Student: The target is an acetyltransferase from Synechococcales, possibly just one domain of it.

Its sequence: MSDGTTARADTSAINASDPSRQELEESIDQLAAYRDRLVKDVIGMGQRLKLPQKQVEFTLAQHPELQKIEAILAQLEAQKSEQI

The starting minibinder, 93 residues long: MLSEEEILRRLREIFEEGVKELPPDFGYFIYVDADRENPDEPKFYGTLLLSPKPSGRIAVIVLPILKPSEEIDEEIFERVRRRVRRIIRRALQ

Folding the sequences together gives this model.
Amino acid sequence: MSDGTTARADTSAINASDPSRQELEESIDQLAAYRDRLVKDVIGMGQRLKLPQKQVEFTLAQHPELQKIEAILAQLEAQKSEQI
Amino acid sequence: MLSEEEILRRLREIFEEGVKELPPDFGYFIYVDADRENPDEPKFYGTLLLSPKPSGRIAVIVLPILKPSEEIDEEIFERVRRRVRRIIRRALQ
């Protein structure tokens, strides 16, 4: 599996088996970058609204999508570690 | 020519429509994003992760990458839609 071509609308994995190590690594990297952008968005919104730092920290800790992302990242890392 | 916001919305809509075929307890996660390392040429990502119960394992990863070009058009989105539909049907086998 690869990426980097201009019009790769059909690069998704076509397999009946588990994702490859490379697919897992690419997904981990991209999901982590997405997580980092979500965190920046929450912090940025808190700055624009002049919210207390503790309130921003609470919002991040309780953020349902961030919690789900962390669980998925942990699962992807575990699956990557199973592959040699 | 579609805006970046519209491209991301279209990708998310395609994934959201596709997952409507999944059983209610079938796990999935959708995200769409743009990598703006080169602000004149952002790369657009769409990702669908499928996790059949009961294992919780991620079984399918769909990573369409769309680069800005004058030709990100309905044909490209239809290809993504067909691929998402095919992959979801395989996951249900």
């Amino acid at each position: 599996m690869s990426d980097g071509t201009t019009a790769r609308a059909d690069t998704s994995a076509i397999n009946a088996s588990d994702p490859s190590r490379q697919e897992l690594e690419e997904s981990i990297d991209q999901l982590a970058a997405y997580r980092d952008r979500l965190v920046k968005d929450v912090i940025g919104m808190g700055q624009r609204l002049k919210l207390p730092q503790k309130q921003v920290e609470f919002t991040l800790a309780q953020h349902p999508e961030l919690q789900k992302i962390e669980a998925i990242l942990a699962q992807l890392e575990a699956q990557k570690s199973e592959q040699i | 020519m579609l805006s970046e916001e519209e491209i991301l919305r279209r990708l998310r809509e395609i994934f959201e429509e596709g997952v409507k075929e999944l059983p209610p307890d079938f796990g999935y996660f959708i995200y769409v994003d743009a990598d703006r390392e080169n602000p004149d040429e952002p790369k657009f990502y769409g990702t669908l992760l499928l996790s059949p119960k009961p294992s919780g394992r991620i079984a399918v990863i769909v990573l369409p990458i769309l680069k800005p070009s004058e030709e990100i058009d309905e044909e490209i989105f239809e290809r993504v839609r067909r691929r998402v539909r095919r992959i979801i049907r395989r996951a249900l086998q």

What is the site like?

Tutor: It is mostly helical, mixing nonpolar side chains with polar and charged ones. Every structure and binding outcome here comes from prediction, not measurement.

Student: What does the binder substitution D33E do?

Tutor: D33, on strand 1, lies against target Y34 and forms a salt bridge with target R37. The substitution is expected to reduce affinity, and the mutant cannot be placed reliably. Since the charge is unchanged, the extra length probably misplaces the carboxylate.

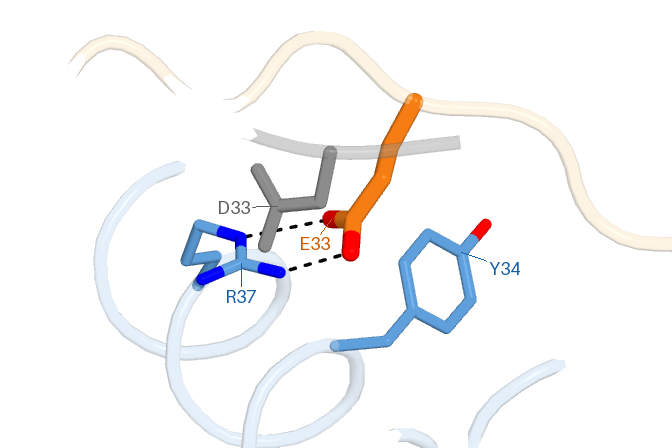
Binder D33E is shown with the old side chain in gray, the new one in orange, and target Y34 and R37 in blue. In every panel, a dashed line is a polar contact in that particular model; some don't hold up in repeat predictions, and the text doesn't count them.

Student: What about Y31M with I58T?

Tutor: Y31, on strand 1, contacts target Q30, L31 and Y34 and hydrogen-bonds to the L31 backbone. Loop residue I58 rests on target L76, its backbone bonding to Q79. The modelled interaction gets much weaker, with no dependable pose. Threonine may cover the leucine poorly, but either substitution could be responsible.

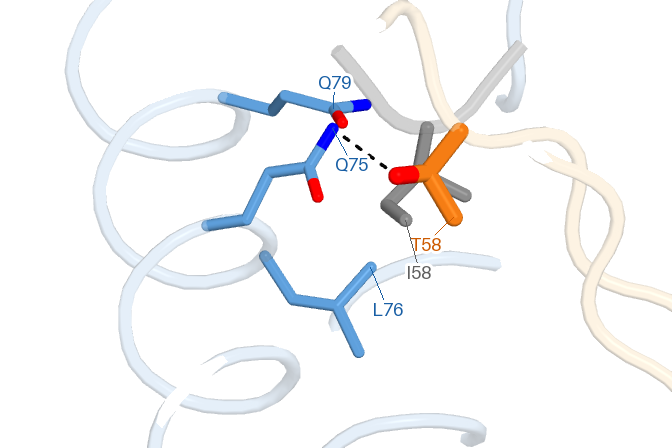
Binder I58T is shown with target Q75, L76 and Q79.

Student: And R57D with I61V?

Tutor: Loop residue R57 forms salt bridges with target D18 and E82 and touches Q79. I61, on strand 3, sits among target P19, E23, L24 and S27. This pair is expected to reduce affinity sharply, and no convincing complex emerges. Aspartate may repel the target's acids while valine fills less space, though their effects are not separated.

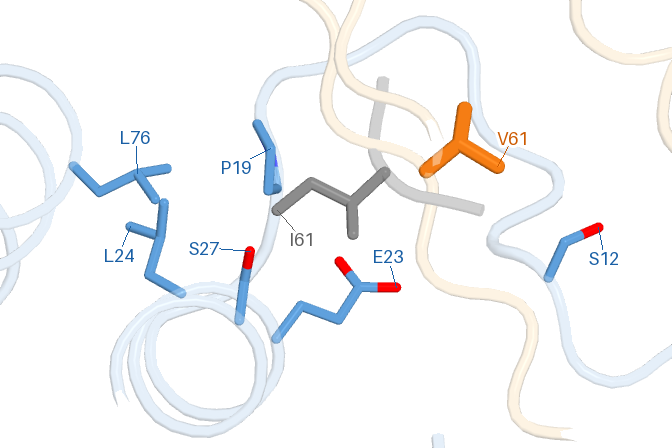
Binder I61V is overlaid on the earlier pose, with target P19, E23, L24 and S27.

Student: Does R86G matter?

Tutor: R86, on helix 2, has no lasting target contact. Predicted affinity is about unchanged, so the starting design remains the current lead. Glycine finds no partner either, which may explain the tolerance, although the binder shifts and its I58 reaches target Q75.

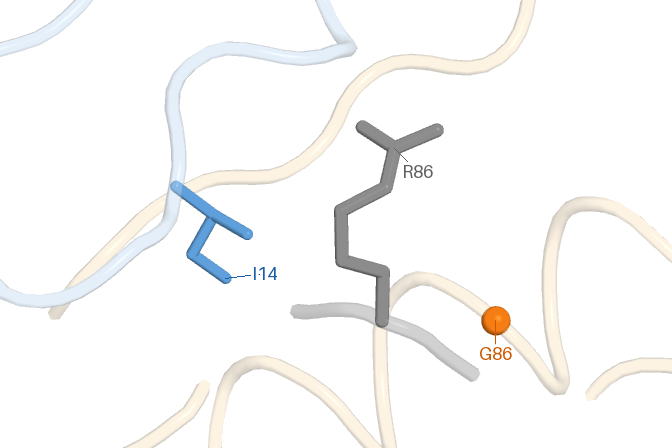
Binder R86G is shown with target I14.

Student: How does F29V fare?

Tutor: F29, on strand 1, nestles among target E65, K68, I69 and I72. The modelled interaction becomes far weaker, and the binder's placement is uncertain. Valine is probably too short to cover the isoleucines and the hydrocarbon part of the lysine.

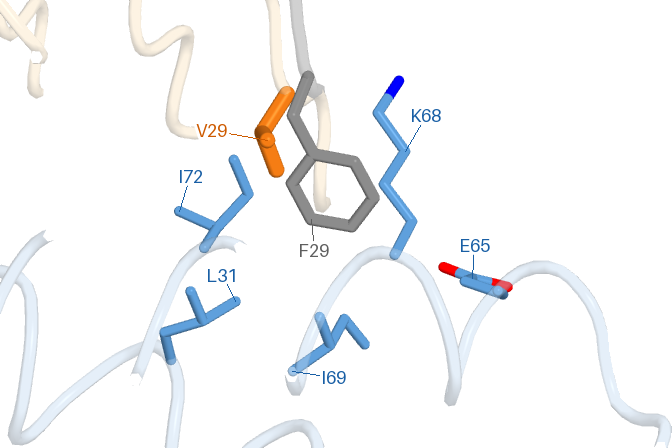
Binder F29V is shown with target E65, K68, I69 and I72.

Student: What happens with P64I and I65K?

Tutor: Neither of these strand 3 residues touches the target consistently beforehand. Together the substitutions are expected to enhance affinity greatly, and this mutant becomes the current lead. In a shifted pose, I64 grazes target D10 and T11, and K65 brushes target R8, A9 and D10. Binder E70 meets target A7 and bonds to its backbone, although binder K67 nears the like-charged target R8. Replacing proline may regularize the strand, and lysine may suit an exposed spot, but neither can take sole credit.

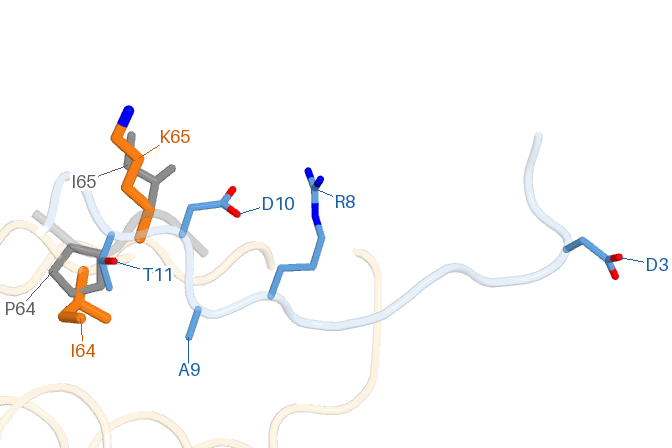
Binder P64I and I65K are shown with target R8, A9, D10 and T11.

Student: On that background, what does I61Y do?

Tutor: I61 still contacts target P19, E23, L24 and S27. The modelled interaction gets weaker. Tyrosine reaches only target E26 and S27, suggesting that its ring cannot fit where isoleucine sits.

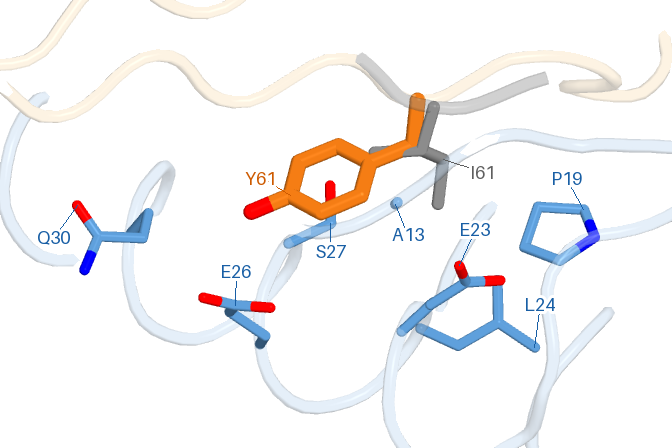
Binder I61Y is shown with target P19, E23, L24, E26 and S27.

Student: And Y31T?

Tutor: Y31 has its ring against target Q30, L31 and Y34, plus its hydrogen bond to the L31 backbone. The substitution is expected to enhance affinity, making this the current lead. Threonine keeps target L31 and Y34 as the binder moves. Binder D35 gains a salt bridge to target R37, and the binder's G46 backbone bonds to target Q30. Binder K67 leaves target R8, while binder D33 and E70 lose some packing. A smaller side chain plausibly lets the sheet settle more favorably.

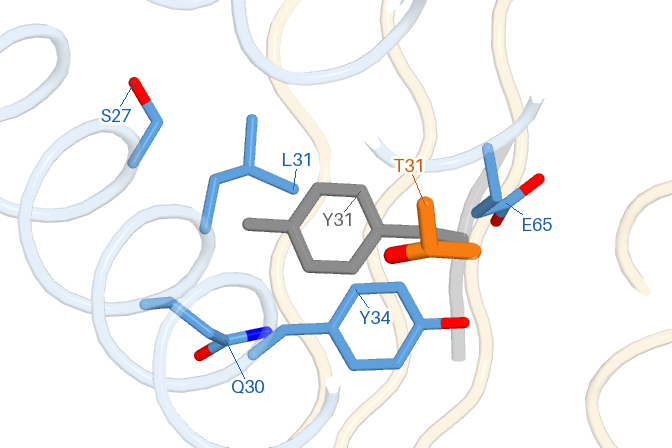
Binder Y31T is shown with target Q30, L31 and Y34.

Student: What about R57F?

Tutor: R57 pairs with target D18 and E82 and leans on Q79. Predicted affinity falls steeply, and no trustworthy pose results. Phenylalanine cannot form salt bridges, so this acidic patch probably favors a positive charge, consistent with the mutant containing R57D.

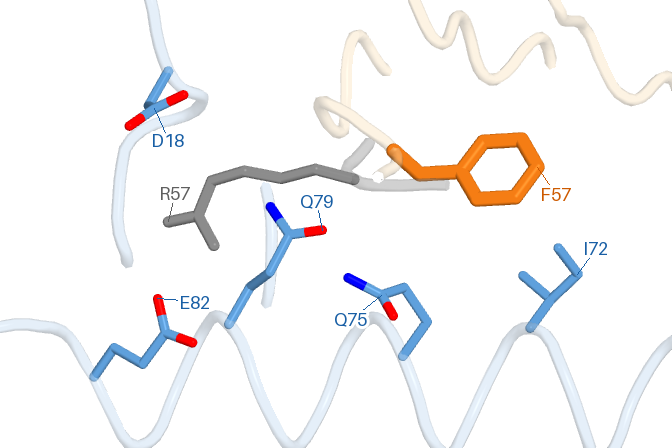
Binder R57F is overlaid on the earlier pose, with target D18, Q79 and E82.

Student: How about F29A with R90K?

Tutor: F29 now contacts target K68 and I72, while R90, on helix 2, touches target I14. The modelled interaction gets much weaker. Alanine only skims the ring's former partners, lysine makes no stable contact, and binder T47 loses target L31. Given F29V, the missing ring is the likelier cause, though R90K may contribute.

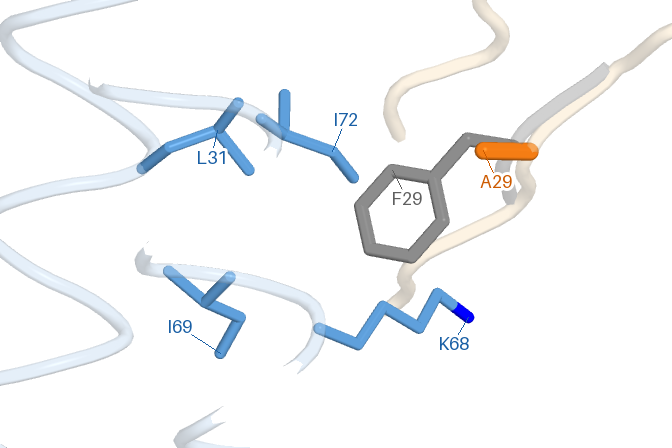
Binder F29A is shown with target L31, K68, I69 and I72.

Student: What does K65W do?

Tutor: K65 lightly touches target T6, A7, R8 and Q30. Tryptophan is expected to reduce affinity substantially. It lies against target D10, and binder R83 reaches target T11, but the links from binder D35 to target R37 and binder G46 to target Q30 disappear. Its bulk may disturb contacts worth more than those it adds.

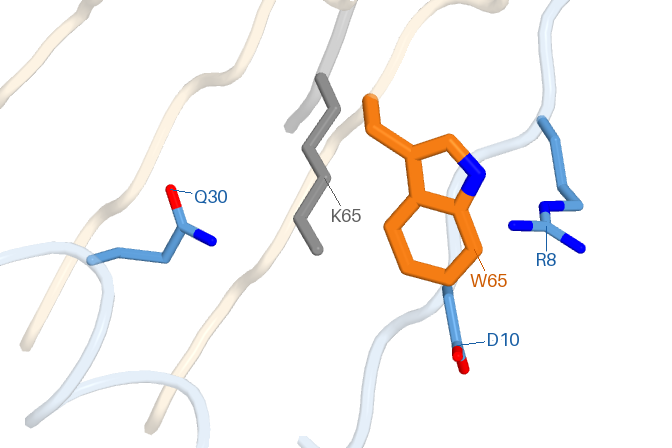
Binder K65W is shown with target R8, D10 and Q30.

Student: And I61S with I64F?

Tutor: I61 occupies its patch at target P19, E23, L24 and S27, and I64 rests on target A9. The modelled interaction weakens. Serine hydrogen-bonds to target S27, phenylalanine grazes target Q30, and binder L63 also meets that glutamine. One hydrogen bond probably cannot repay the lost packing, though both positions change.

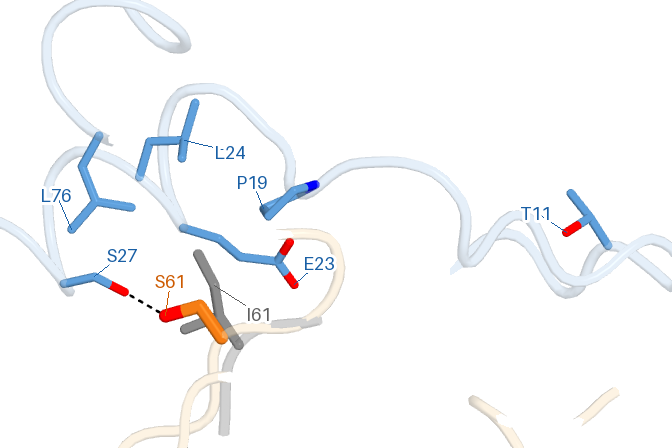
Binder I61S is shown with target P19, E23, L24 and S27.

Student: What comes of L63N with E70Q?

Tutor: L63, on strand 3, lies across target E26 and S27, while loop residue E70 now lacks a consistent partner. The pair is expected to reduce affinity. Asparagine only brushes target E23, E26, S27 and Q30, glutamine stays unengaged, and binder R90 loses target I14. Looser packing at position 63 seems the likelier explanation.

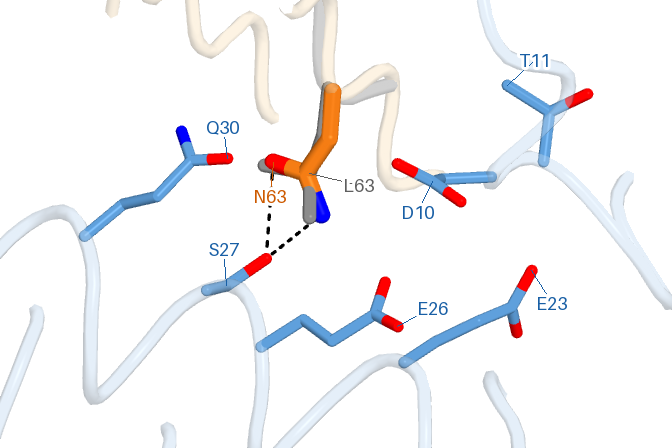
Binder L63N is shown with target E23, E26, S27 and Q30.

Student: And I64E alone?

Tutor: I64 contacts target A9. With glutamate, the modelled interaction gets weaker. The new side chain has no steady partner, and the pose changes. Binder L63 gains target Q30, but binder G46 and T47 lose their hydrogen bonds to it, and T47 leaves target L31. A charge probably suits the alanine contact poorly.

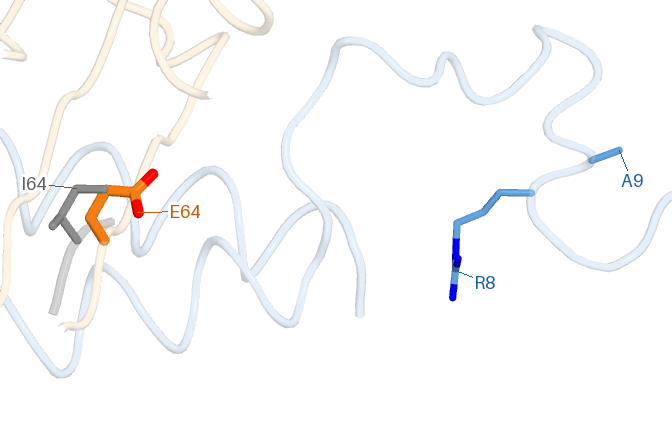
Binder I64E is shown with target R8 and A9.

Student: What about T31A with V60G?

Tutor: T31 touches target L31 and Y34, and V60, on strand 3, just reaches target A13. The modelled interaction gets stronger, and this mutant becomes the current lead. Alanine retains target Y34, and glycine grazes target P19. As the binder resettles, its F29, Y45 and L63 gain target L31, R37 and Q30, respectively, while its T47 and R90 lose target L31 and I14. Less bulk may let neighbors approach, echoing Y31T, but the substitutions are not tested separately.

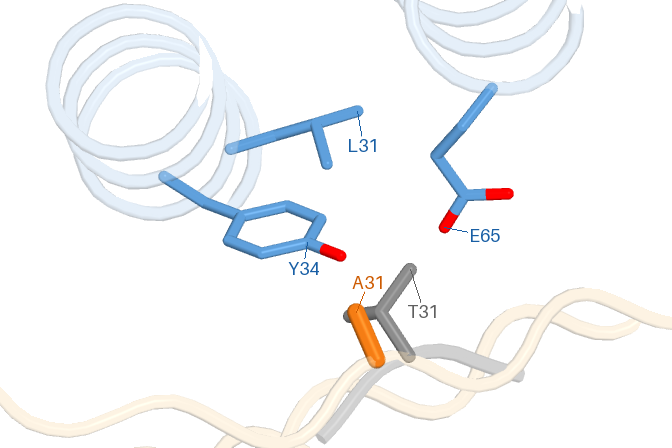
Binder T31A is shown with target L31, Y34 and E65.

Student: How do F29L and V32L fare?

Tutor: F29 now spans target L31, E65, K68, I69 and I72, while V32, on the same strand, skims target Y34. This pair is expected to reduce affinity. Binder L29 loses target E65 and I69, and L32 still only skims the tyrosine. The binder's Y28 backbone gains a bond to target K68, but binder Y45 loses target R37. Leucine apparently covers this patch less fully than the ring, though V32L could share the blame.

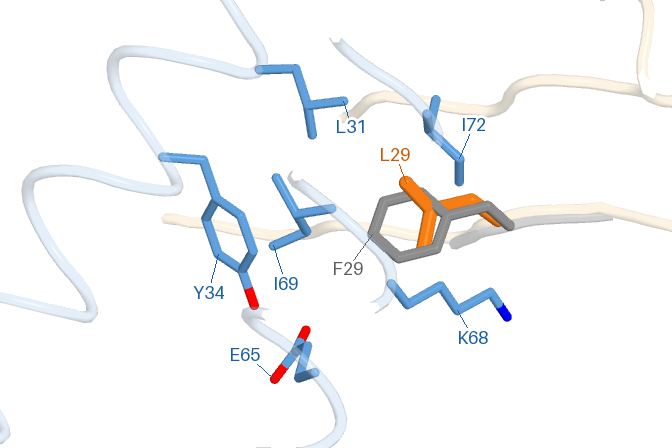
Binder F29L is shown with target L31, E65, K68, I69 and I72.

Student: And I30T with I58P?

Tutor: I30, on strand 1, brushes target E65, while I58 holds target L76 and bonds through its backbone to Q79. The modelled interaction gets far weaker. In an altered pose, threonine has no lasting contact, proline merely grazes target S17, D18 and P19, and binder I61 loses target L24. Proline lacks an amide hydrogen and constrains the backbone, so it may disrupt the loop, although I30T could also matter.

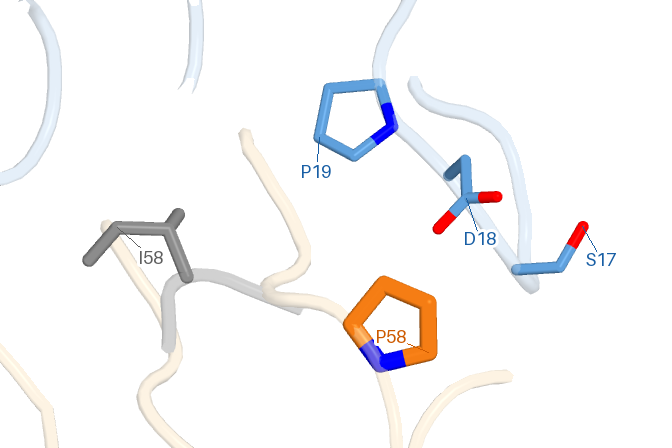
Binder I58P is shown with target S17, D18 and P19, the old binder overlaid on the new pose.

Student: Which design comes out best overall?

Tutor: The one carrying Y31A, V60G, P64I and I65K relative to the start. It has a confidently modelled interface, and the combination is expected to enhance affinity greatly.

Its sequence: MLSEEEILRRLREIFEEGVKELPPDFGYFIAVDADRENPDEPKFYGTLLLSPKPSGRIAGIVLIKLKPSEEIDEEIFERVRRRVRRIIRRALQ

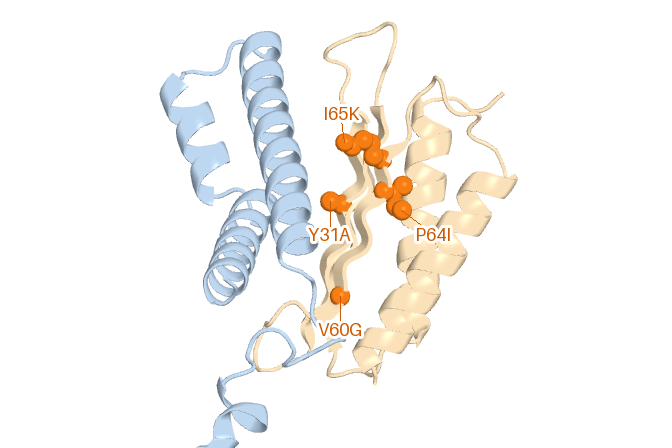
The whole final complex shows the target in pale blue, the binder in pale orange, and the side chains that differ from the start as orange spheres.

Student: So what does this target want from a binder?

Tutor: The predictions favor a phenylalanine at binder position 29, covering the patch around target L31, I69 and I72. They also favor aliphatic side chains: I58 against target L76, I61 by target P19 and L24, and L63 across target E26 and S27. Around these, binder R57 pairs with target E82, binder D33 and D35 pair with target R37, and binder G46 and T47 hydrogen-bond to target Q30. A small residue suits binder position 31, and isoleucine with lysine suits 64 and 65, while glycine at 60 has support only alongside A31.

On the binder, the predictions argue against shrinking F29, lengthening D33, removing the positive charge at 57, or placing tyrosine at 61, glutamate at 64 or tryptophan at 65. Less directly, the paired substitutions caution against polar residues at 58, 61 and 63, and proline at 58.